A phenylalanine at the start of a helix, with leucines and charged side chains nearby, marks the site considered here. It belongs to a type II toxin-antitoxin system RelE/ParE family toxin from unclassified Flavobacteriales, and the sequence shown may be just one domain of that protein.

Target: MVEQQHYEIEITHPARKRYREEILNYLLDNFSFERALKINDNITELVATLSTIPERGTLEQQLENYHQKFRFILHKETRNLEIKIIYYVNQSIKKVYVTDFFPVLMYPEKLKRRN

Starting design, a 72-residue minibinder: EDDDDELSFKELRKLIKAILKDSSDDKLSPDEVKEIAKKYAKKFGFKNHDPELSEKVIKIFLRLLKAVFLLQ

In silico complex, binder last:
Amino acid sequence: MVEQQHYEIEITHPARKRYREEILNYLLDNFSFERALKINDNITELVATLSTIPERGTLEQQLENYHQKFRFILHKETRNLEIKIIYYVNQSIKKVYVTDFFPVLMYPEKLKRRN
Amino acid sequence: EDDDDELSFKELRKLIKAILKDSSDDKLSPDEVKEIAKKYAKKFGFKNHDPELSEKVIKIFLRLLKAVFLLQ
Repeated sequence: MVEQQHYEIEITHPARKRYREEILNYLLDNFSFERALKINDNITELVATLSTIPERGTLEQQLENYHQKFRFILHKETRNLEIKIIYYVNQSIKKVYVTDFFPVLMYPEKLKRRN
Repeated sequence: EDDDDELSFKELRKLIKAILKDSSDDKLSPDEVKEIAKKYAKKFGFKNHDPELSEKVIKIFLRLLKAVFLLQ
């Protein structure tokens, strides 16, 4: 029976560290709790999609001289927040290793006061 | 509104950021998060002695930790 392969996803320690120290702190500083939790959920759900067809991500040209084929997918939440999720696939054990949550854009939200 | 036994948004944010900073180990159980939350609530002088405080903080923290896949 031909079925779509399912991959186990592992978030490496450097990726967890950057996400916790940079991404989560940004969310808490720039959004309400409800919105920050929703954005966190959105990112988590996108990562989970890598359990199927993980080769859909774009090959990362800046890392092409490594043994692993690093790929990325982009997540744009707002005009001020875009994250590059960098990963590689180990086909022999059916695992995806997410190695970074790189902030392509991460600017403070605009101050509300103007006029 | 001064008699609200819920933490304000600013107090919750401060508490959660302190827990995130103190959690250098990515492998925290819900019980450990609860104890850390109590520690920082006391340290910050949050006088709300509501049992819901710990549960709300734990729920928010566990949802944030979901992105780092620390809990199944």

All structures and outcomes here are model predictions, untested by experiment. Edits always refer to the binder, and each trial is compared with the baseline, the best design so far. The starting design cannot be placed reliably on the target, so its contacts are unknown.

What does p.Arg13Lys do in the binder's first helix? Predicted binding is essentially unchanged, and the edit is dropped. Lysine keeps the positive charge, and the binder's placement remains uncertain.

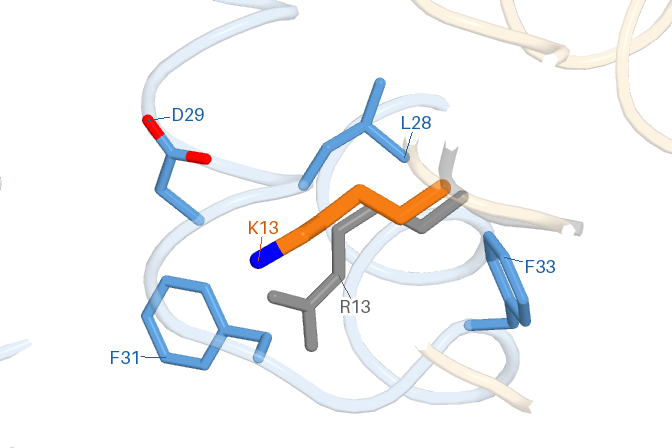
The edit p.Arg13Lys near target Leu28, Asp29, Phe31 and Phe33, with the old side chain gray, the new one orange and target residues blue. Each close-up shows one of several predicted models, with close polar atoms joined by dashes; some don't hold up in repeat predictions, and the text doesn't count them.

How does p.Lys17Thr + p.Asp26Trp + p.Leu70Glu fare, altering one first-helix position and two loop positions? The calculation disfavors it. Two charges are removed and another added, but no dependable pose emerges and no single edit can be blamed.

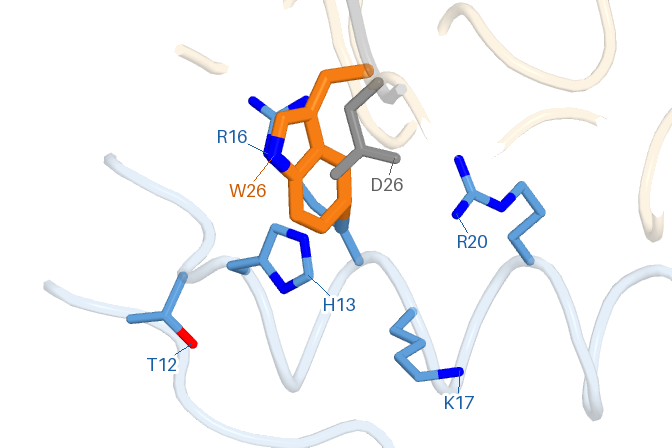
The edit p.Asp26Trp near target His13, Arg16 and Arg20.

What follows from p.Ile60Lys, in the third helix? It is expected to hurt. A charge replaces a branched hydrocarbon, which might disturb packing, though there are no trustworthy contacts to check.

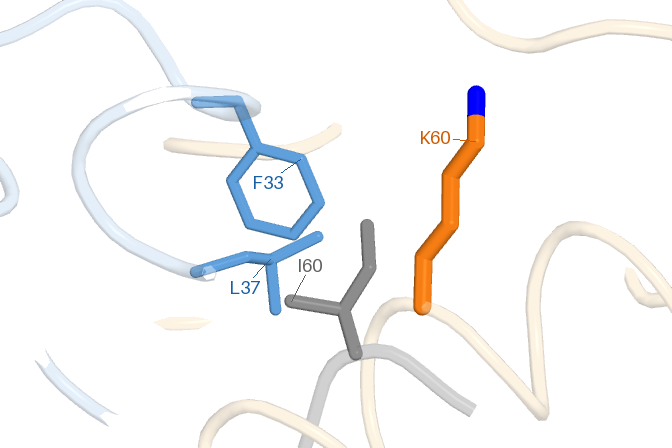
The edit p.Ile60Lys near target Phe33 and Leu37.

And p.Val68Thr, which adds polarity at similar size late in that helix? Predicted binding stays about level, so the baseline stands. Thr68 is modelled against target Tyr19, a contact that brings no evident advantage.

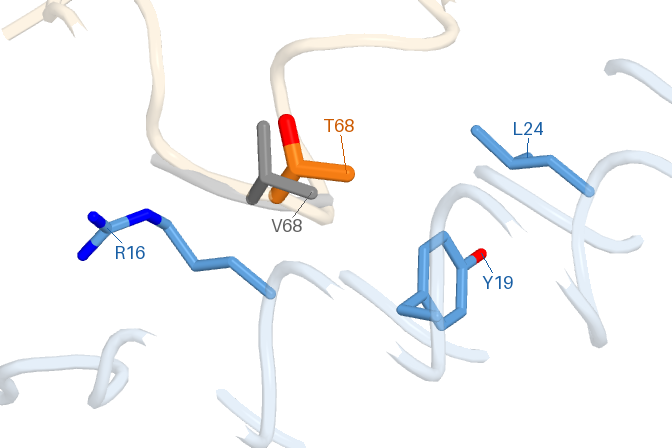
The edit p.Val68Thr near target Arg16, Tyr19 and Leu24.

What happens when p.Arg13Ala cuts a long side chain down to a methyl group? Predicted binding is reduced, with the pose still unresolved. Since lysine was tolerated here, length or positive charge may matter.

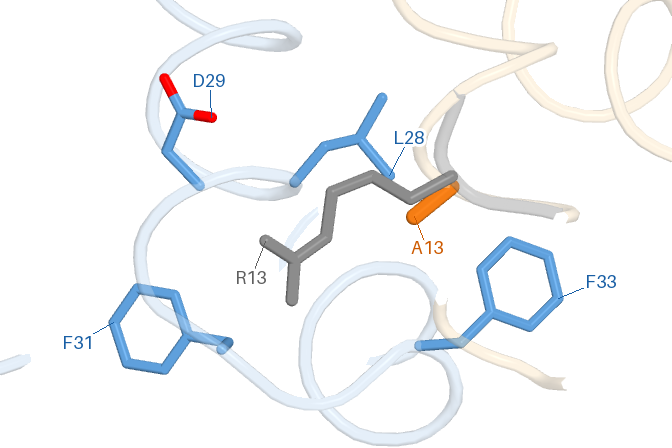
The edit p.Arg13Ala near target Leu28, Asp29, Phe31 and Phe33.

Where does p.Leu12Tyr + p.Arg13Glu + p.Arg63Lys lead, with two edits in the first helix and one in the third? The set is disfavored by the calculation and yields no reliable placement. A cost for reversing the charge at position 13 would fit the alanine result, but the other edits could equally be responsible.

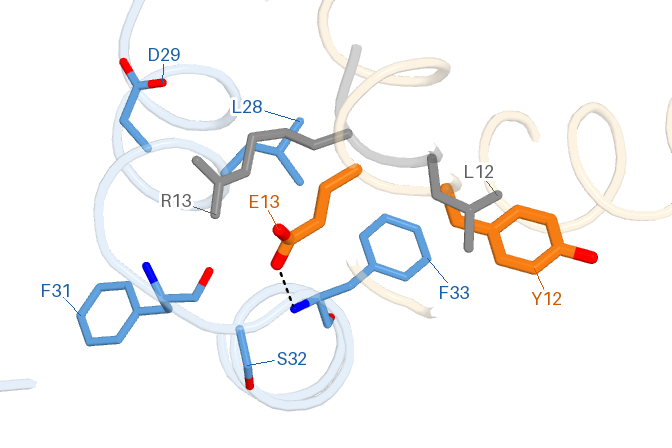
The edits p.Arg13Glu and p.Leu12Tyr near target Leu28, Asp29, Phe31, Ser32 and Phe33.

What about p.Lys17Arg + p.Lys66Leu + p.Phe69Tyr, spread over the same two helices? Together they are expected to hurt. The binder still has no settled position, so contacts offer no explanation.

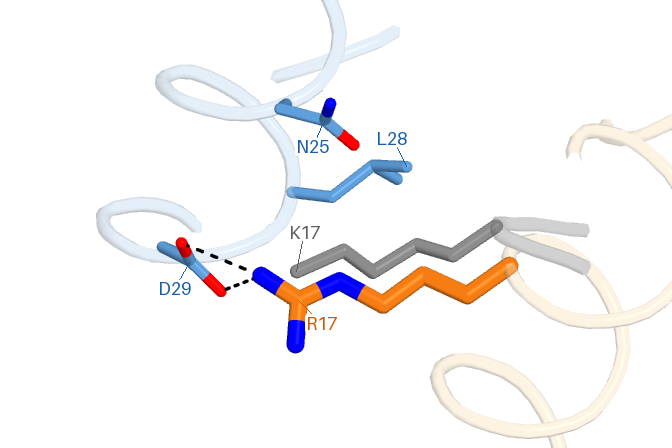
The edit p.Lys17Arg near target Asn25, Leu28 and Asp29.

Does p.Leu20Ile, which moves a branch point closer to the first helix's backbone, make a difference? Predicted binding barely changes, and the edit is set aside. Ile20 does rest against target Arg20 and Leu24 in the model.

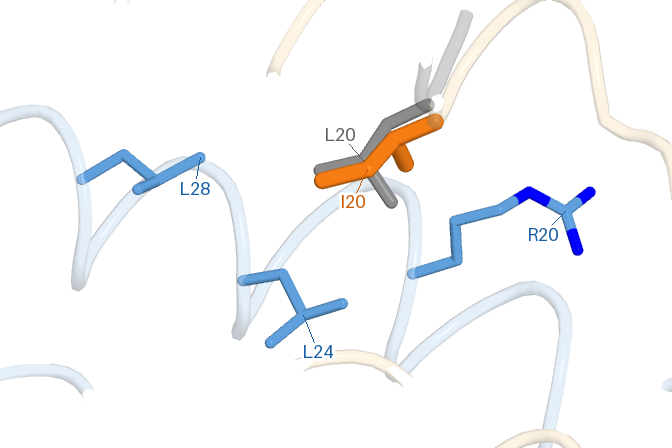
The edit p.Leu20Ile near target Arg20, Leu24 and Leu28.

How does the same exchange play out in the third helix, as p.Leu64Ile? The calculation disfavors it. Isoleucine suits helices somewhat less than leucine does, but with the pose undetermined, that reason is only a guess.

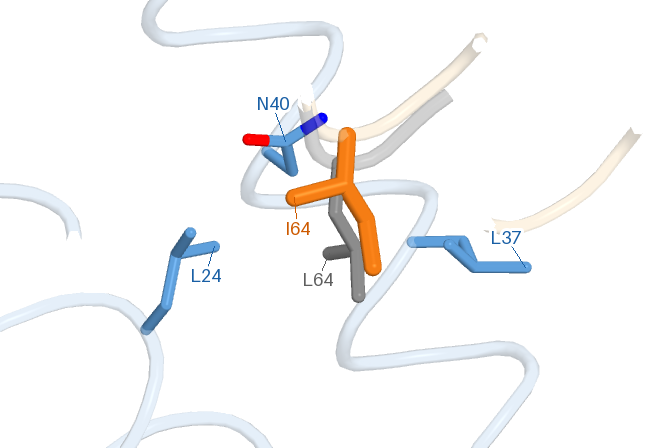
The edit p.Leu64Ile near target Leu24, Leu37 and Asn40.

What comes of p.Phe9Gly + p.Asp26Lys + p.His49Leu, one edit in the first helix and two in loops? Predicted binding is improved, and all three enter the baseline, whose interface can now be described. None of the new residues touches the target consistently. They may act through the binder's shape or charge, and their contributions cannot be separated.

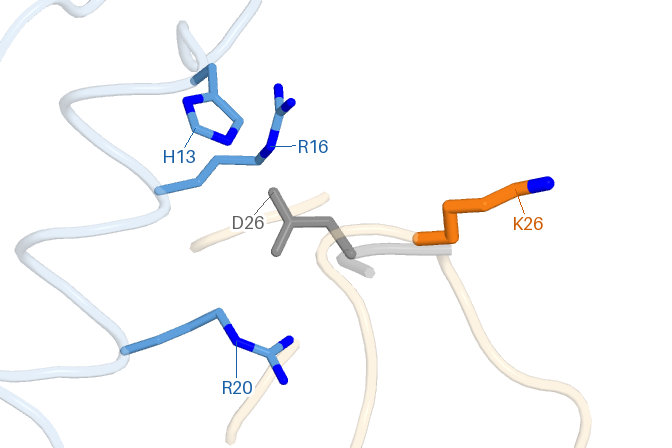
The edit p.Asp26Lys near target His13, Arg16 and Arg20.

What does p.Leu20Ile do in this background, where binder Leu20 lies against target Leu24 and makes a backbone hydrogen bond with target Arg20? It is expected to help and is kept. Ile20 retains the hydrogen bond but loses the leucine contact, while binder Leu64 gains a backbone hydrogen bond with target Asn40. A subtle reseating of the helices may be responsible. Given its earlier neutral result, the edit's value appears to depend on the surrounding sequence.

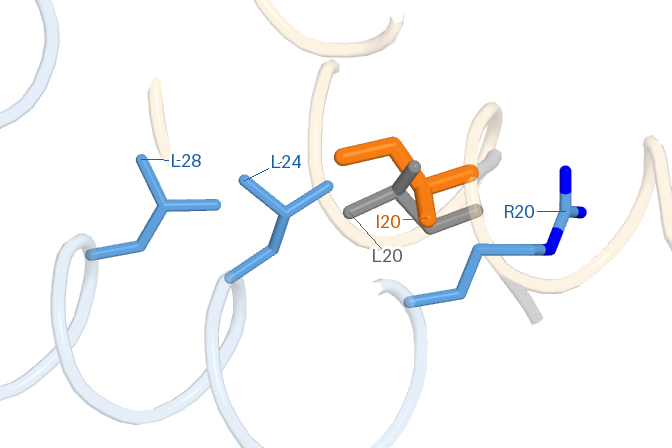
The edit p.Leu20Ile near target Arg20, Leu24 and Leu28.

Binder Phe69, at the end of the third helix, leans on target Arg16, so what is the effect of p.Phe69Trp? The calculation favors it, and it is carried forward. Trp69 keeps the same partner, although binder Asp25 stops packing against that arginine. The broader, electron-rich indole ring plausibly makes a better surface for a positively charged side chain.

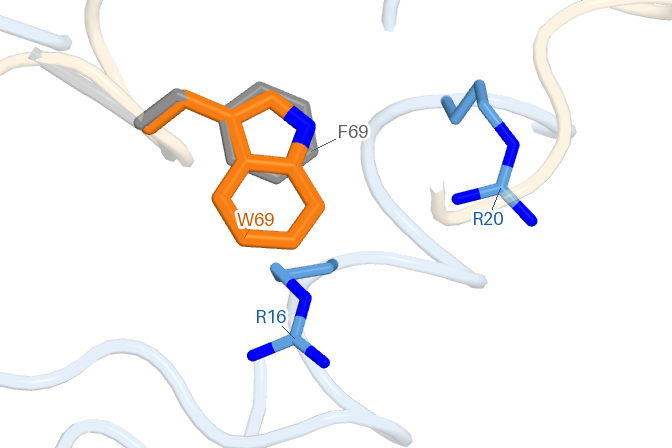
The edit p.Phe69Trp near target Arg16 and Arg20.

How does p.Lys17Arg fare alone, replacing a lysine that touches target Leu28 and forms a salt bridge with target Asp29? Predicted binding is improved, and the baseline takes the edit. Arg17 preserves the salt bridge and trades the leucine contact for a hydrogen bond to target Asn25, while binder Arg13 loses touch with target Phe33. Arginine's several hydrogen-bond donors probably let it serve two polar partners at once. The earlier unfavorable set containing this edit had two other changes and a different background.

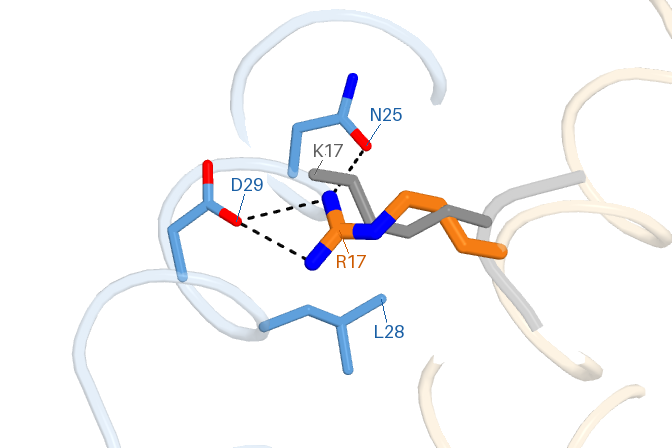
The edit p.Lys17Arg near target Asn25, Leu28 and Asp29.

What happens with p.Lys27Leu, at a loop position that has no lasting contact with the target? Predicted binding is sharply reduced. Leu27 has no steady partner either, and binder Arg13 regains target Phe33, so the contacts do not account for the loss. The lysine may support the loop's conformation or the binder's charge balance.

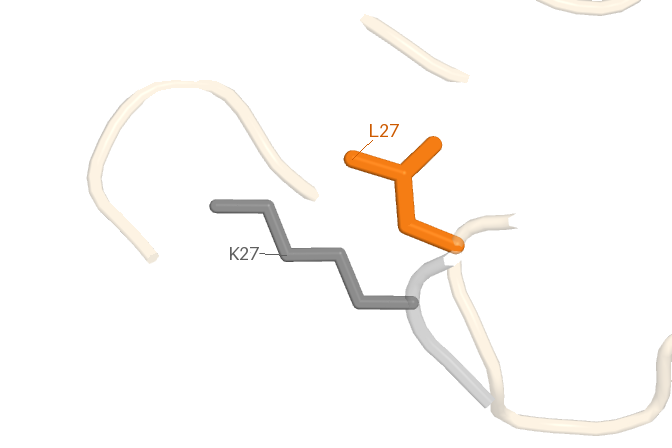
The edit p.Lys27Leu, with no target residue close enough to be drawn.

What about p.Arg13Lys + p.Lys27Leu + p.Leu64Phe? In the baseline, binder Arg13 touches target Leu28 and hydrogen-bonds to the backbone of target Leu28 and Phe31, binder Lys27 has no steady partner, and binder Leu64 meets target Leu24, Leu37 and Asn40. The combination is expected to hurt and is dropped.

Lys13 keeps the arginine's contacts and adds target Ser32 and Phe33. Phe64 extends its reach to target Leu28, Phe33 and Ala36, binder Arg17 picks up target Leu28, and Leu27 remains without a partner. Because p.Lys27Leu was costly alone, it is the likeliest cause, and the other two edits cannot be judged individually.

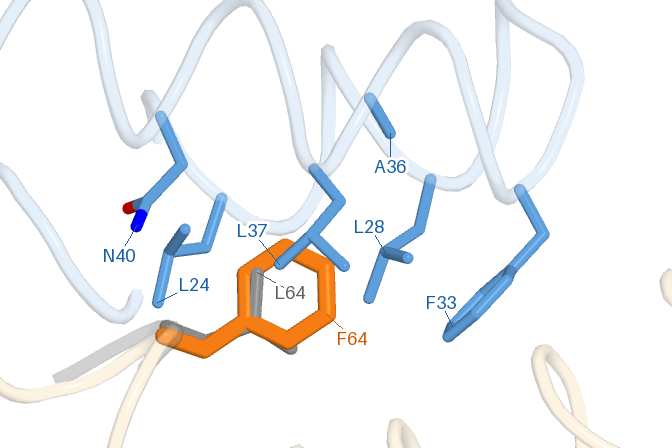
The edit p.Leu64Phe near target Leu24, Leu28, Phe33, Ala36, Leu37 and Asn40.

With binder Ile60 now resting on target Phe33, what does p.Ile60Lys do? The calculation strongly disfavors it. Lys60 contacts target Phe33 and Leu37 and forms a salt bridge with target Glu34, but the binder shifts. Binder Ile16 and Arg17 gain target Leu28, and binder Phe61 gains target Phe33. Meanwhile, binder Arg13 loses its hydrogen bond to the target Phe31 backbone, binder Lys66 leaves target Thr44, and binder Val68 leaves target Arg16. A charge on this hydrophobic patch seems to cost more than the salt bridge repays, consistent with the same edit's earlier result.

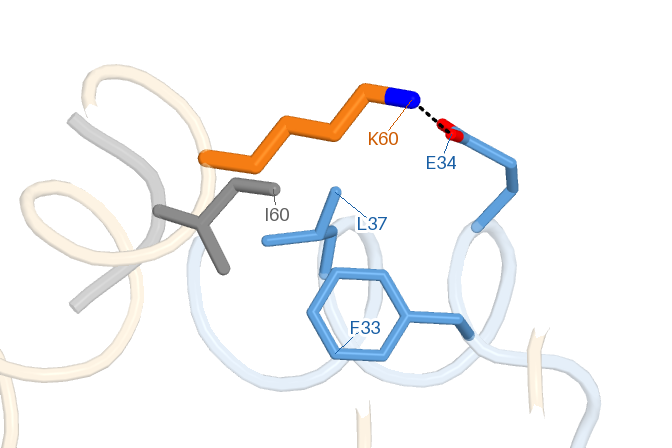
The edit p.Ile60Lys near target Phe33, Glu34 and Leu37.

The best design overall carries p.Phe9Gly + p.Lys17Arg + p.Leu20Ile + p.Asp26Lys + p.His49Leu + p.Phe69Trp. Its predicted binding is far better than the starting design's, and its interface is modelled with confidence.

Final design: EDDDDELSGKELRKLIRAIIKDSSDKKLSPDEVKEIAKKYAKKFGFKNLDPELSEKVIKIFLRLLKAVWLLQ

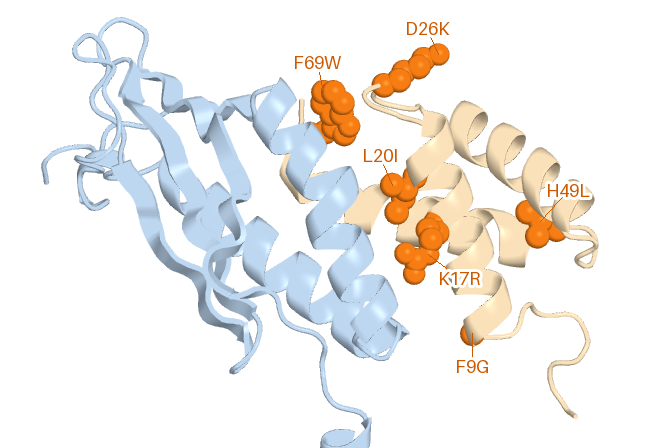
The whole final complex, with the target pale blue, the binder pale orange and side chains that differ from the start as orange spheres.

The predictions favor a binder that covers the target's hydrophobic patch with nonpolar side chains: Leu12 and Ile60 on target Phe33, and Leu64 and Leu65 on target Leu24. Further along, binder Ala67 and Val68 meet target Tyr19, and binder Leu70 meets target Val47 and Ala48. The calculation also prefers tryptophan at position 69, against target Arg16, and isoleucine at position 20, against target Arg20.

Around that patch, the model favors long positive side chains at position 13, for the backbone of target Leu28 and Phe31, and at position 17, preferably arginine, for target Asn25 and Asp29. Binder Arg63 pairs with target Asp41, and binder Asp25 with target Arg16 and Arg20, though neither was varied alone. The predictions argue against lysine at position 60, alanine at 13 and, in the starting background, isoleucine at 64. They also favor keeping binder Lys27, even though it makes no steady contact with the target.